Side-chain replacements in a nanobody against an Enterococcus head-tail connector protein

The target is a head-tail connector protein from Enterococcus: MTIEELKNYLRIDTKSDDSLLEMLRLSAEAYILGAVDNQEQAKLDARFKLAVALLVGSWYESRSNESASTSEIPFGVQSIITQLRGV

The starting nanobody, numbered sequentially like the target: DVQLVESGGGVVQPGGSLRLSCVASGYTSGILGMGWYRQAPGKEREKVAHIFYRDLTRYADSAKGRFTISRDESKNTVYLQMNSLRPEDTAAYYCRAIVVAEDRTYWGQGTLVTVSS

Predicted structure:
């Protein structure tokens, strides 16, 4: 998933956070792909991009309000990860 | 480059505990996740536990409830606390780091865990 695809998904118009968004994207991809057996097939699935965008969006939204000490991820991300294990 | 050094392996009786450590050095700012794999004789290397951004963790089914992965960022160290060990846990345990750019990963040399009565 490219940074421009991610920004389009999240409706982010600025370039000022590109370095942060790249780090968040890579971190989300590592987390999601760590749960699947067939990573190359998972990367091609449209649901993968959606899971990455949801997870990055959650982290990006909470970046300045650091009561986010929990390891919780959006339910939609967990559901997609389960689906990607079937590919 | 990242260098990984494991320690804490040994011989222990069933029901015992061990704590593995993996110290990362070099380009540690690019680490996206760290974790543990293991390989028993004659078997393929398998995932055990991993820790990611904001301390998100993932465990293999065989490790859930018995093993705990944790991190000390000030020491660039990841720990695997292994409790209620069984003979089936006997393996070489390898630390792995996932680093920025293109699926590059790094492995330690491994530390041997033997569980026998």
């Amino acid at each position: 998933m490219t940074i421009e695809e991610l920004k389009n998904y999240l409706r982010i118009d600025t370039k000022s956070d590109d370095s942060l968004l790249e780090m968040l994207r890579l971190s989300a991809e590592a987390y999601i792909l760590g749960a699947v057996d067939n990573q190359e097939q998972a990367k091609l699935d449209a649901r993968f991009k959606l899971a990455v965008a949801l997870l990055v969006g959650s982290w990006y939204e909470s970046r300045s309000n650091e009561s986010a000490s929990t390891s919780e991820i959006p339910f939609g991300v967990q559901s997609i990860i389960t689906q990607l294990r079937g590919v | 480059d990242v260098q990984l050094v494991e320690s804490g392996g040994g011989v222990v009786q069933p029901g015992g505990s061990l704590r593995l450590s993996c110290v990362a050095s070099g380009y540690t700012s690019g680490i996206l996740g760290m974790g543990w794999y293991r390989q028993a004789p004659g078997k393929e290397r398998e995932k055990v536990a991993h820790i990611f951004y904001r301390d998100l963790t993932r465990y293999a089914d065989s490790a859930k409830g018995r093993f705990t992965i944790s991190r000390d960022e000030s020491k660039n160290t990841v720990y695997l606390q292994m409790n209620s060990l069984r003979p089936e846990d006997t393996a070489a345990y390898y630390c792995r780091a996932i680093v920025v750019a293109e699926d590059r990963t790094y492995w330690g040399q491994g530390t041997l865990v033997t569980v026998s009565s």

Every structure and outcome here is a computed view of the interface, and none is a lab measurement.

The first mutant combines T57F and R58Y in the nanobody's CDR2, and predicted binding gets much worse than for the starting design, our initial reference. T57 only grazes target Y31, whereas R58 hydrogen-bonds to Y31, including its backbone, and rests against Y31 and A35. With the aromatic pair, the model finds no convincing way to seat the binder. Crowding is plausible, but either replacement could be responsible.

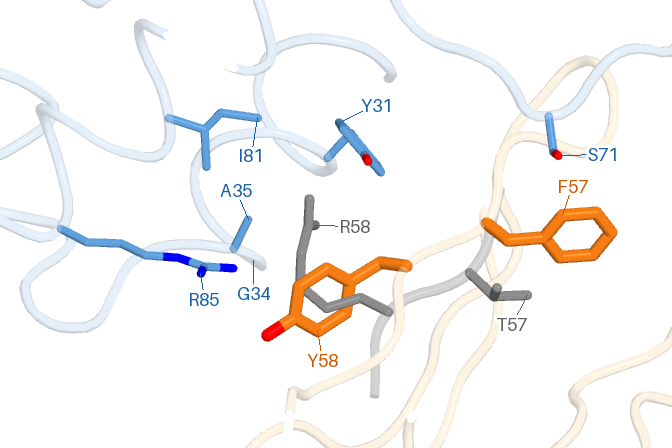
R58Y and T57F near target Y31, G34 and A35, with old side chains in gray, new ones in orange and target residues in blue. Each close-up shows one of several predicted models, with close polar atoms joined by dashes; the text counts only contacts that most of the models share.

Pairing Y53V with R58K is likely a large setback. Binder Y53, also in CDR2, lies against target M23, L24, S27 and W59, a patch that valine is probably too short to cover. Lysine keeps the charge at 58 but offers fewer hydrogen-bonding options than arginine. No reliable complex emerges, and the two effects cannot be separated.

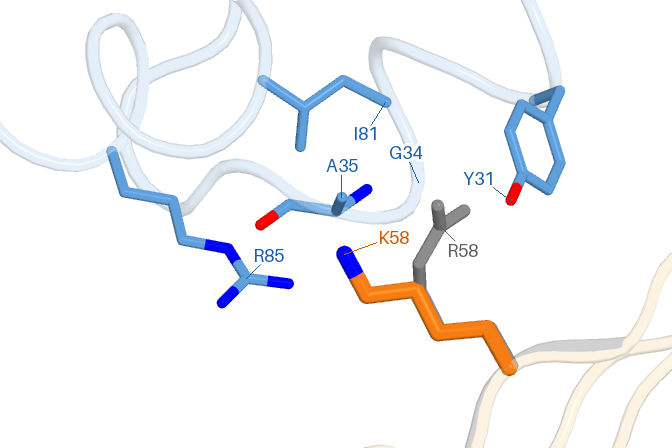
R58K beside target Y31, A35 and R85, with the mutant laid onto the earlier design's pose.

As a result of R58I and the CDR3 replacement A101R, predicted affinity is gained. I58 gives up the arginine's hydrogen bonds but sits against target Y31, G34 and A35. It also removes a positive charge from beside target R85, so relief of repulsion may contribute. Position 101 has no consistent contact before or after, although that does not rule out a role for it. This double mutant becomes the reference.

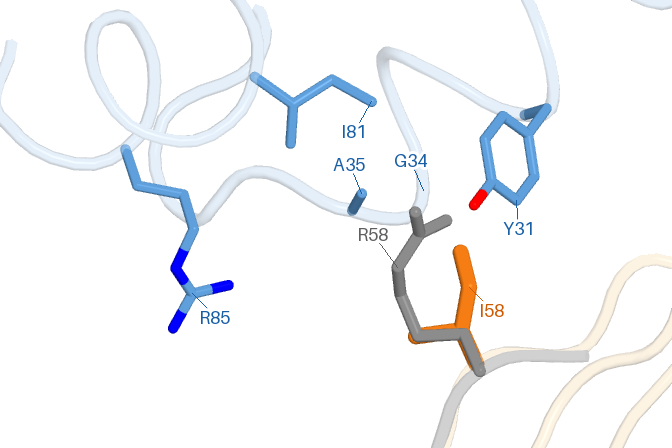
R58I with target Y31, G34, A35 and R85.

As long as L56I and R101E are both included, the binder is predicted to badly underperform the reference. L56 in CDR2 nestles among target Y31, W59, S71 and I73. Isoleucine is equally hydrophobic but branches closer to the backbone, which may spoil that fit. R101E reverses the charge of a residue with no regular partner in the reference. The binding mode becomes uncertain, and neither replacement can be singled out.

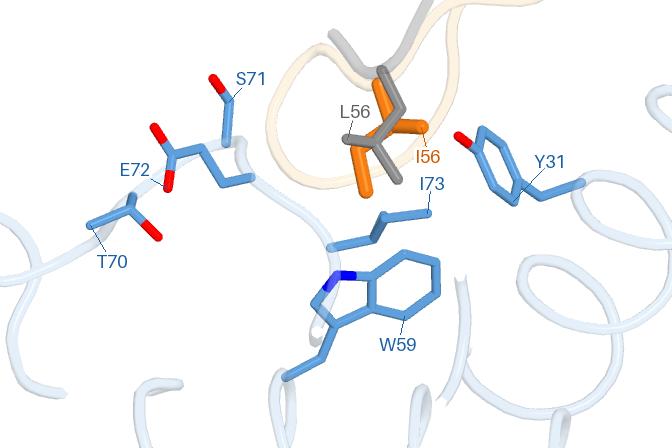
L56I among target Y31, W59, S71 and I73.

In the modelled complex, F52D is a strongly affinity-reducing change. The binder's CDR2 phenylalanine lies on target A30 and Y31, and with aspartate there the nanobody has no dependable placement. The likely reason is that a broad nonpolar ring gives way to a small charged group, which is costly to shield from water.

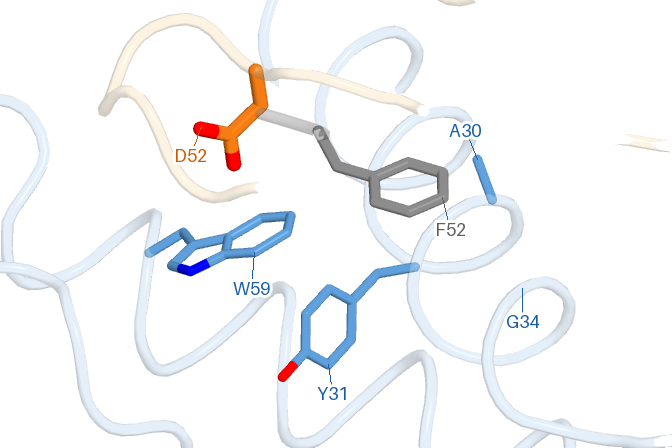
F52D beside target A30, Y31, G34 and W59.

Given D55V, the mutant is expected to fall far short of the reference. Binder D55 has no persistent target contact, yet the valine version cannot be positioned with confidence, so the contacts do not explain this result. Aspartate often stabilizes tight turns that valine fits poorly, and it may be helping to shape CDR2.

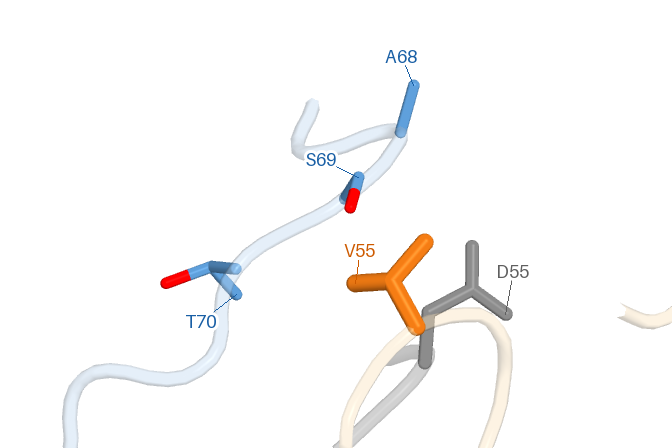
D55V near target A68, S69 and T70, with the mutant laid onto the earlier design's pose.

When it comes to R54L in CDR2, predicted binding gets worse. The arginine leans on target W59 and hydrogen-bonds to both its backbone and target S62. Leucine still touches W59 and also reaches target T70, but its side chain cannot form hydrogen bonds. The added nonpolar contact apparently does not make up for their loss, so R54 stays.

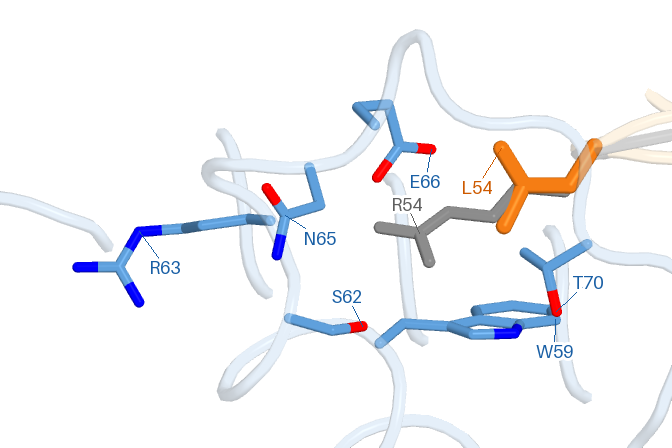
R54L with target W59, S62, R63 and T70.

The combination of Y53D and V100F is likely a major setback. It swaps the ring covering target M23, L24, S27 and W59 for a short, charged side chain, and enlarges a CDR3 valine that touches target L26. No credible bound arrangement remains. Lost packing at 53, crowding at 100, or both could account for that.

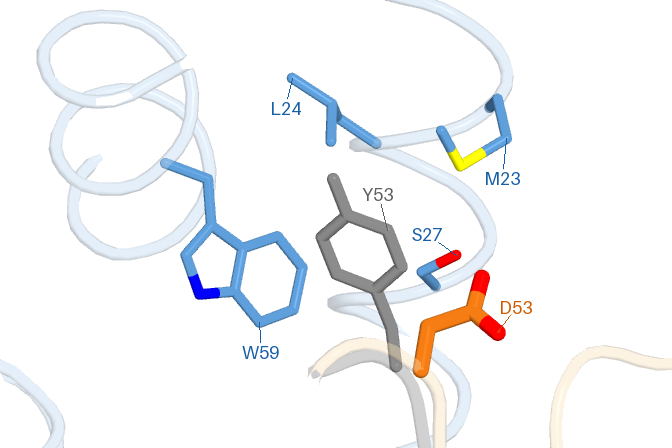
Y53D facing target M23, L24, S27 and W59, with the mutant laid onto the earlier design's pose.

With Y53T alone, a great deal of predicted affinity is lost. The model can no longer settle on a complex, and this time the effect belongs to position 53. Threonine retains a hydroxyl but has neither tyrosine's reach nor its flat face, which suggests that the ring is what matters for spanning the target from M23 to W59.

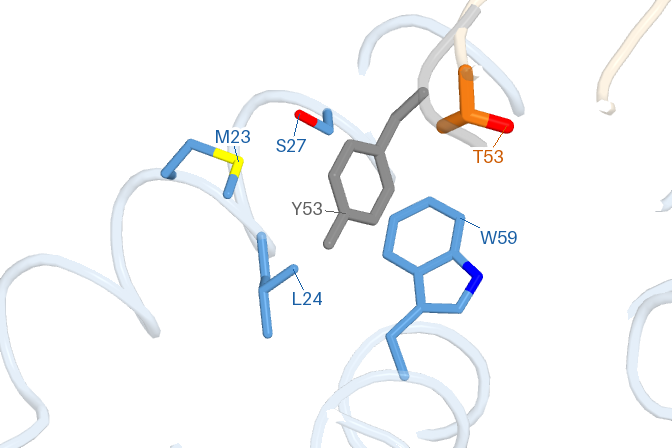
Y53T facing target M23, L24, S27 and W59, with the mutant laid onto the earlier design's pose.

A binder carrying F52I and T57D is predicted to trail the reference by a wide margin. Isoleucine keeps position 52 nonpolar but removes the ring from target A30 and Y31, while aspartate adds a charge where T57 just brushes Y31. The docking is unresolved. That fits a preference for an aromatic residue at 52, though T57D could also be at fault.

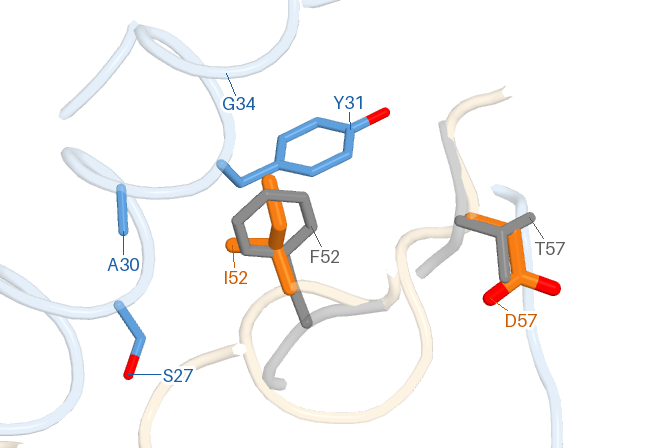
F52I and T57D near target A30, Y31 and G34, with the mutant laid onto the earlier design's pose.

For the modelled complex, F52Y together with R96Q is an affinity-enhancing change. Y52 preserves the ring and its contacts with target A30 and Y31, and shows no new hydrogen bond. R96Q removes a CDR3 charge, with neither side chain steadily touching the target. The contacts leave the gain unexplained, and both replacements go forward in the new reference.

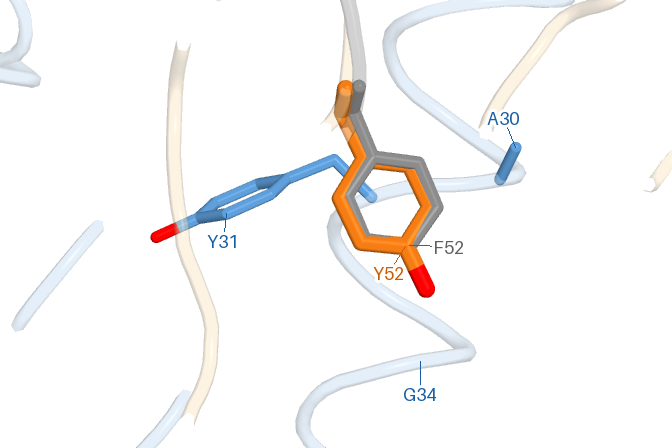
F52Y beside target A30, Y31 and G34.

Given Y53M and D55S, binding is expected to be far weaker than in the reference. Methionine is long and nonpolar, but it is a flexible substitute for the ring against target M23, L24, S27 and W59. Serine replaces an aspartate that now just skims target S71. The mutant has no trustworthy pose, and since both positions have proved sensitive alone, either may be the cause.

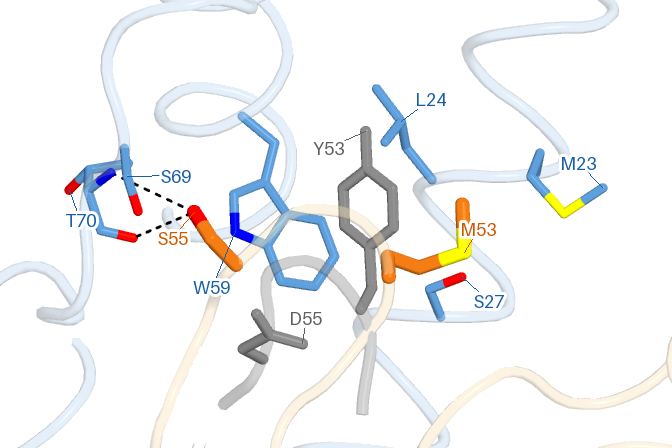
Y53M and D55S with target M23, L24, W59, S69 and T70.

As for L56G, predicted binding gets much worse. Glycine deletes the side chain that fills the space between target Y31, W59, S71 and I73, and no well-defined complex survives. An unfilled hydrophobic site is the simplest interpretation, perhaps compounded by a floppier CDR2.

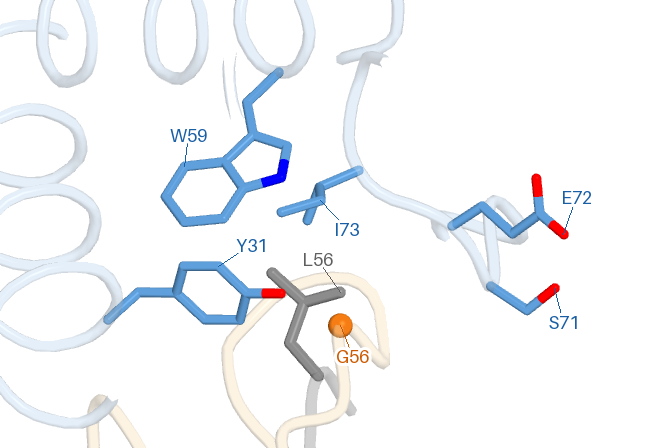
L56G among target Y31, W59, S71 and I73.

Y53I with I58Y is likely a severe setback. The pair takes a ring away from the target patch around M23 and W59 and introduces one where isoleucine fits against target Y31, G34 and A35. The binder's placement becomes unreliable. Tyrosine at 58 has again been tried only alongside another replacement, so its own effect remains unknown.

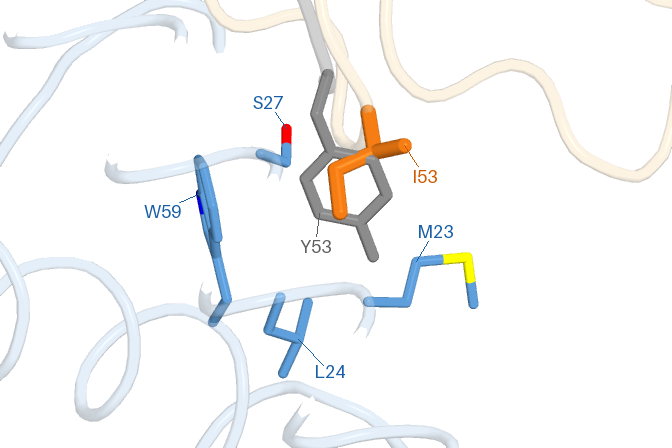
Y53I facing target M23, L24, S27 and W59.

As a result of L32D in CDR1, predicted affinity increases. Leucine touches target L26 and A30, while aspartate keeps only L26. The gains appear in CDR3, where binder V100 now rests on target E29 and A30 and binder R101 forms a salt bridge with target E22. A smaller residue at 32 may let CDR3 settle closer, and its charge could play a part too. This mutant takes over as the reference.

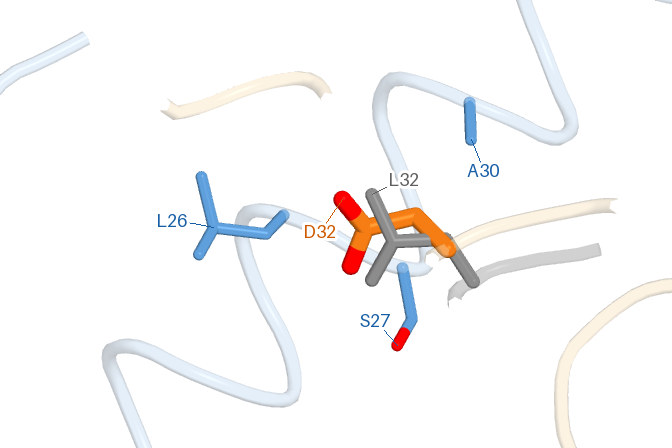
L32D beside target L26, S27 and A30.

With D32Y and Y53P included, the binder is predicted to do far worse than the reference. Tyrosine adds bulk next to target L26, possibly obstructing CDR3. Proline strips the aromatic surface from target M23, L24, S27 and W59 and constrains the CDR2 backbone. The model offers no firm binding mode, and the loss cannot be divided between them.

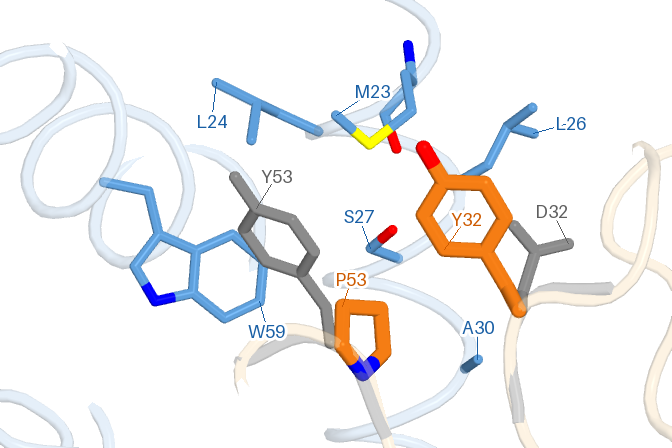
Y53P and D32Y near target M23, L26, A30 and W59, with the mutant laid onto the earlier design's pose.

In the computed complex, L56P is a sharply affinity-reducing change. The leucine's fit against target Y31, W59, S71 and I73 gives way to an undetermined pose. Proline is nonpolar, but it reaches less far and may distort the loop. Taken with the glycine and isoleucine mutants, this suggests the site depends on leucine's length and shape.

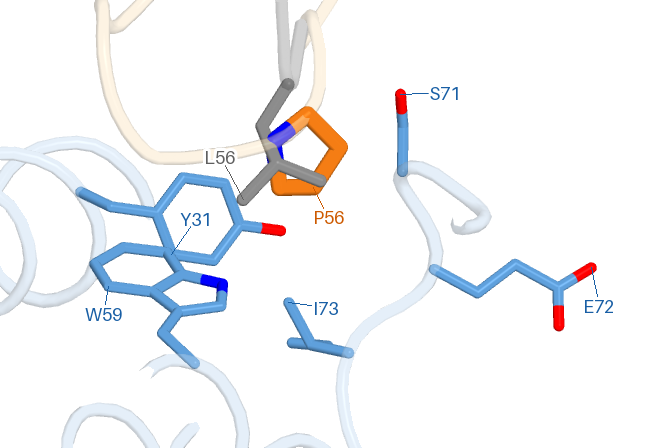
L56P among target Y31, W59, S71 and I73, with the mutant laid onto the earlier design's pose.

The best design overall carries L32D, F52Y, R58I, R96Q and A101R. It has a confidently modelled interface and is predicted to bind far better than the starting nanobody.

Its sequence is: DVQLVESGGGVVQPGGSLRLSCVASGYTSGIDGMGWYRQAPGKEREKVAHIYYRDLTIYADSAKGRFTISRDESKNTVYLQMNSLRPEDTAAYYCQAIVVREDRTYWGQGTLVTVSS

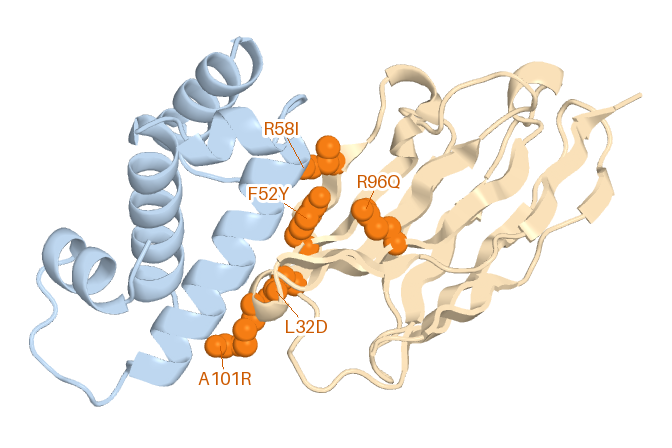
The whole final complex, with the target in pale blue, the binder in pale orange and side chains that differ from the start as orange spheres.

For this target, the predictions favor an interface carried by CDR2. That means an aromatic ring at binder position 52 over target A30 and Y31, tyrosine at 53 across M23, L24, S27 and W59, and leucine at 56 between Y31, W59, S71 and I73. Arginine at 54 supplies hydrogen bonds to the target's W59 backbone and S62, and its own backbone bonds to S71. Isoleucine suits position 58, against target Y31, G34 and A35 and close to the positive R85, though its benefit was never separated from that of A101R.

Around that core, the models prefer aspartate to leucine at binder position 32, with V100 lying on target L26, E29 and A30. Binder R101 and D103 complement the charges of target E22 and K43, respectively, and framework K47 hydrogen-bonds to the backbone of target G34.

The predictions argue against removing the rings at 52 or 53, shortening the side chain at 56, or trading the hydrogen bonds at 54 for purely nonpolar contact. They also favor leaving D55 in place, even though it hardly touches the target.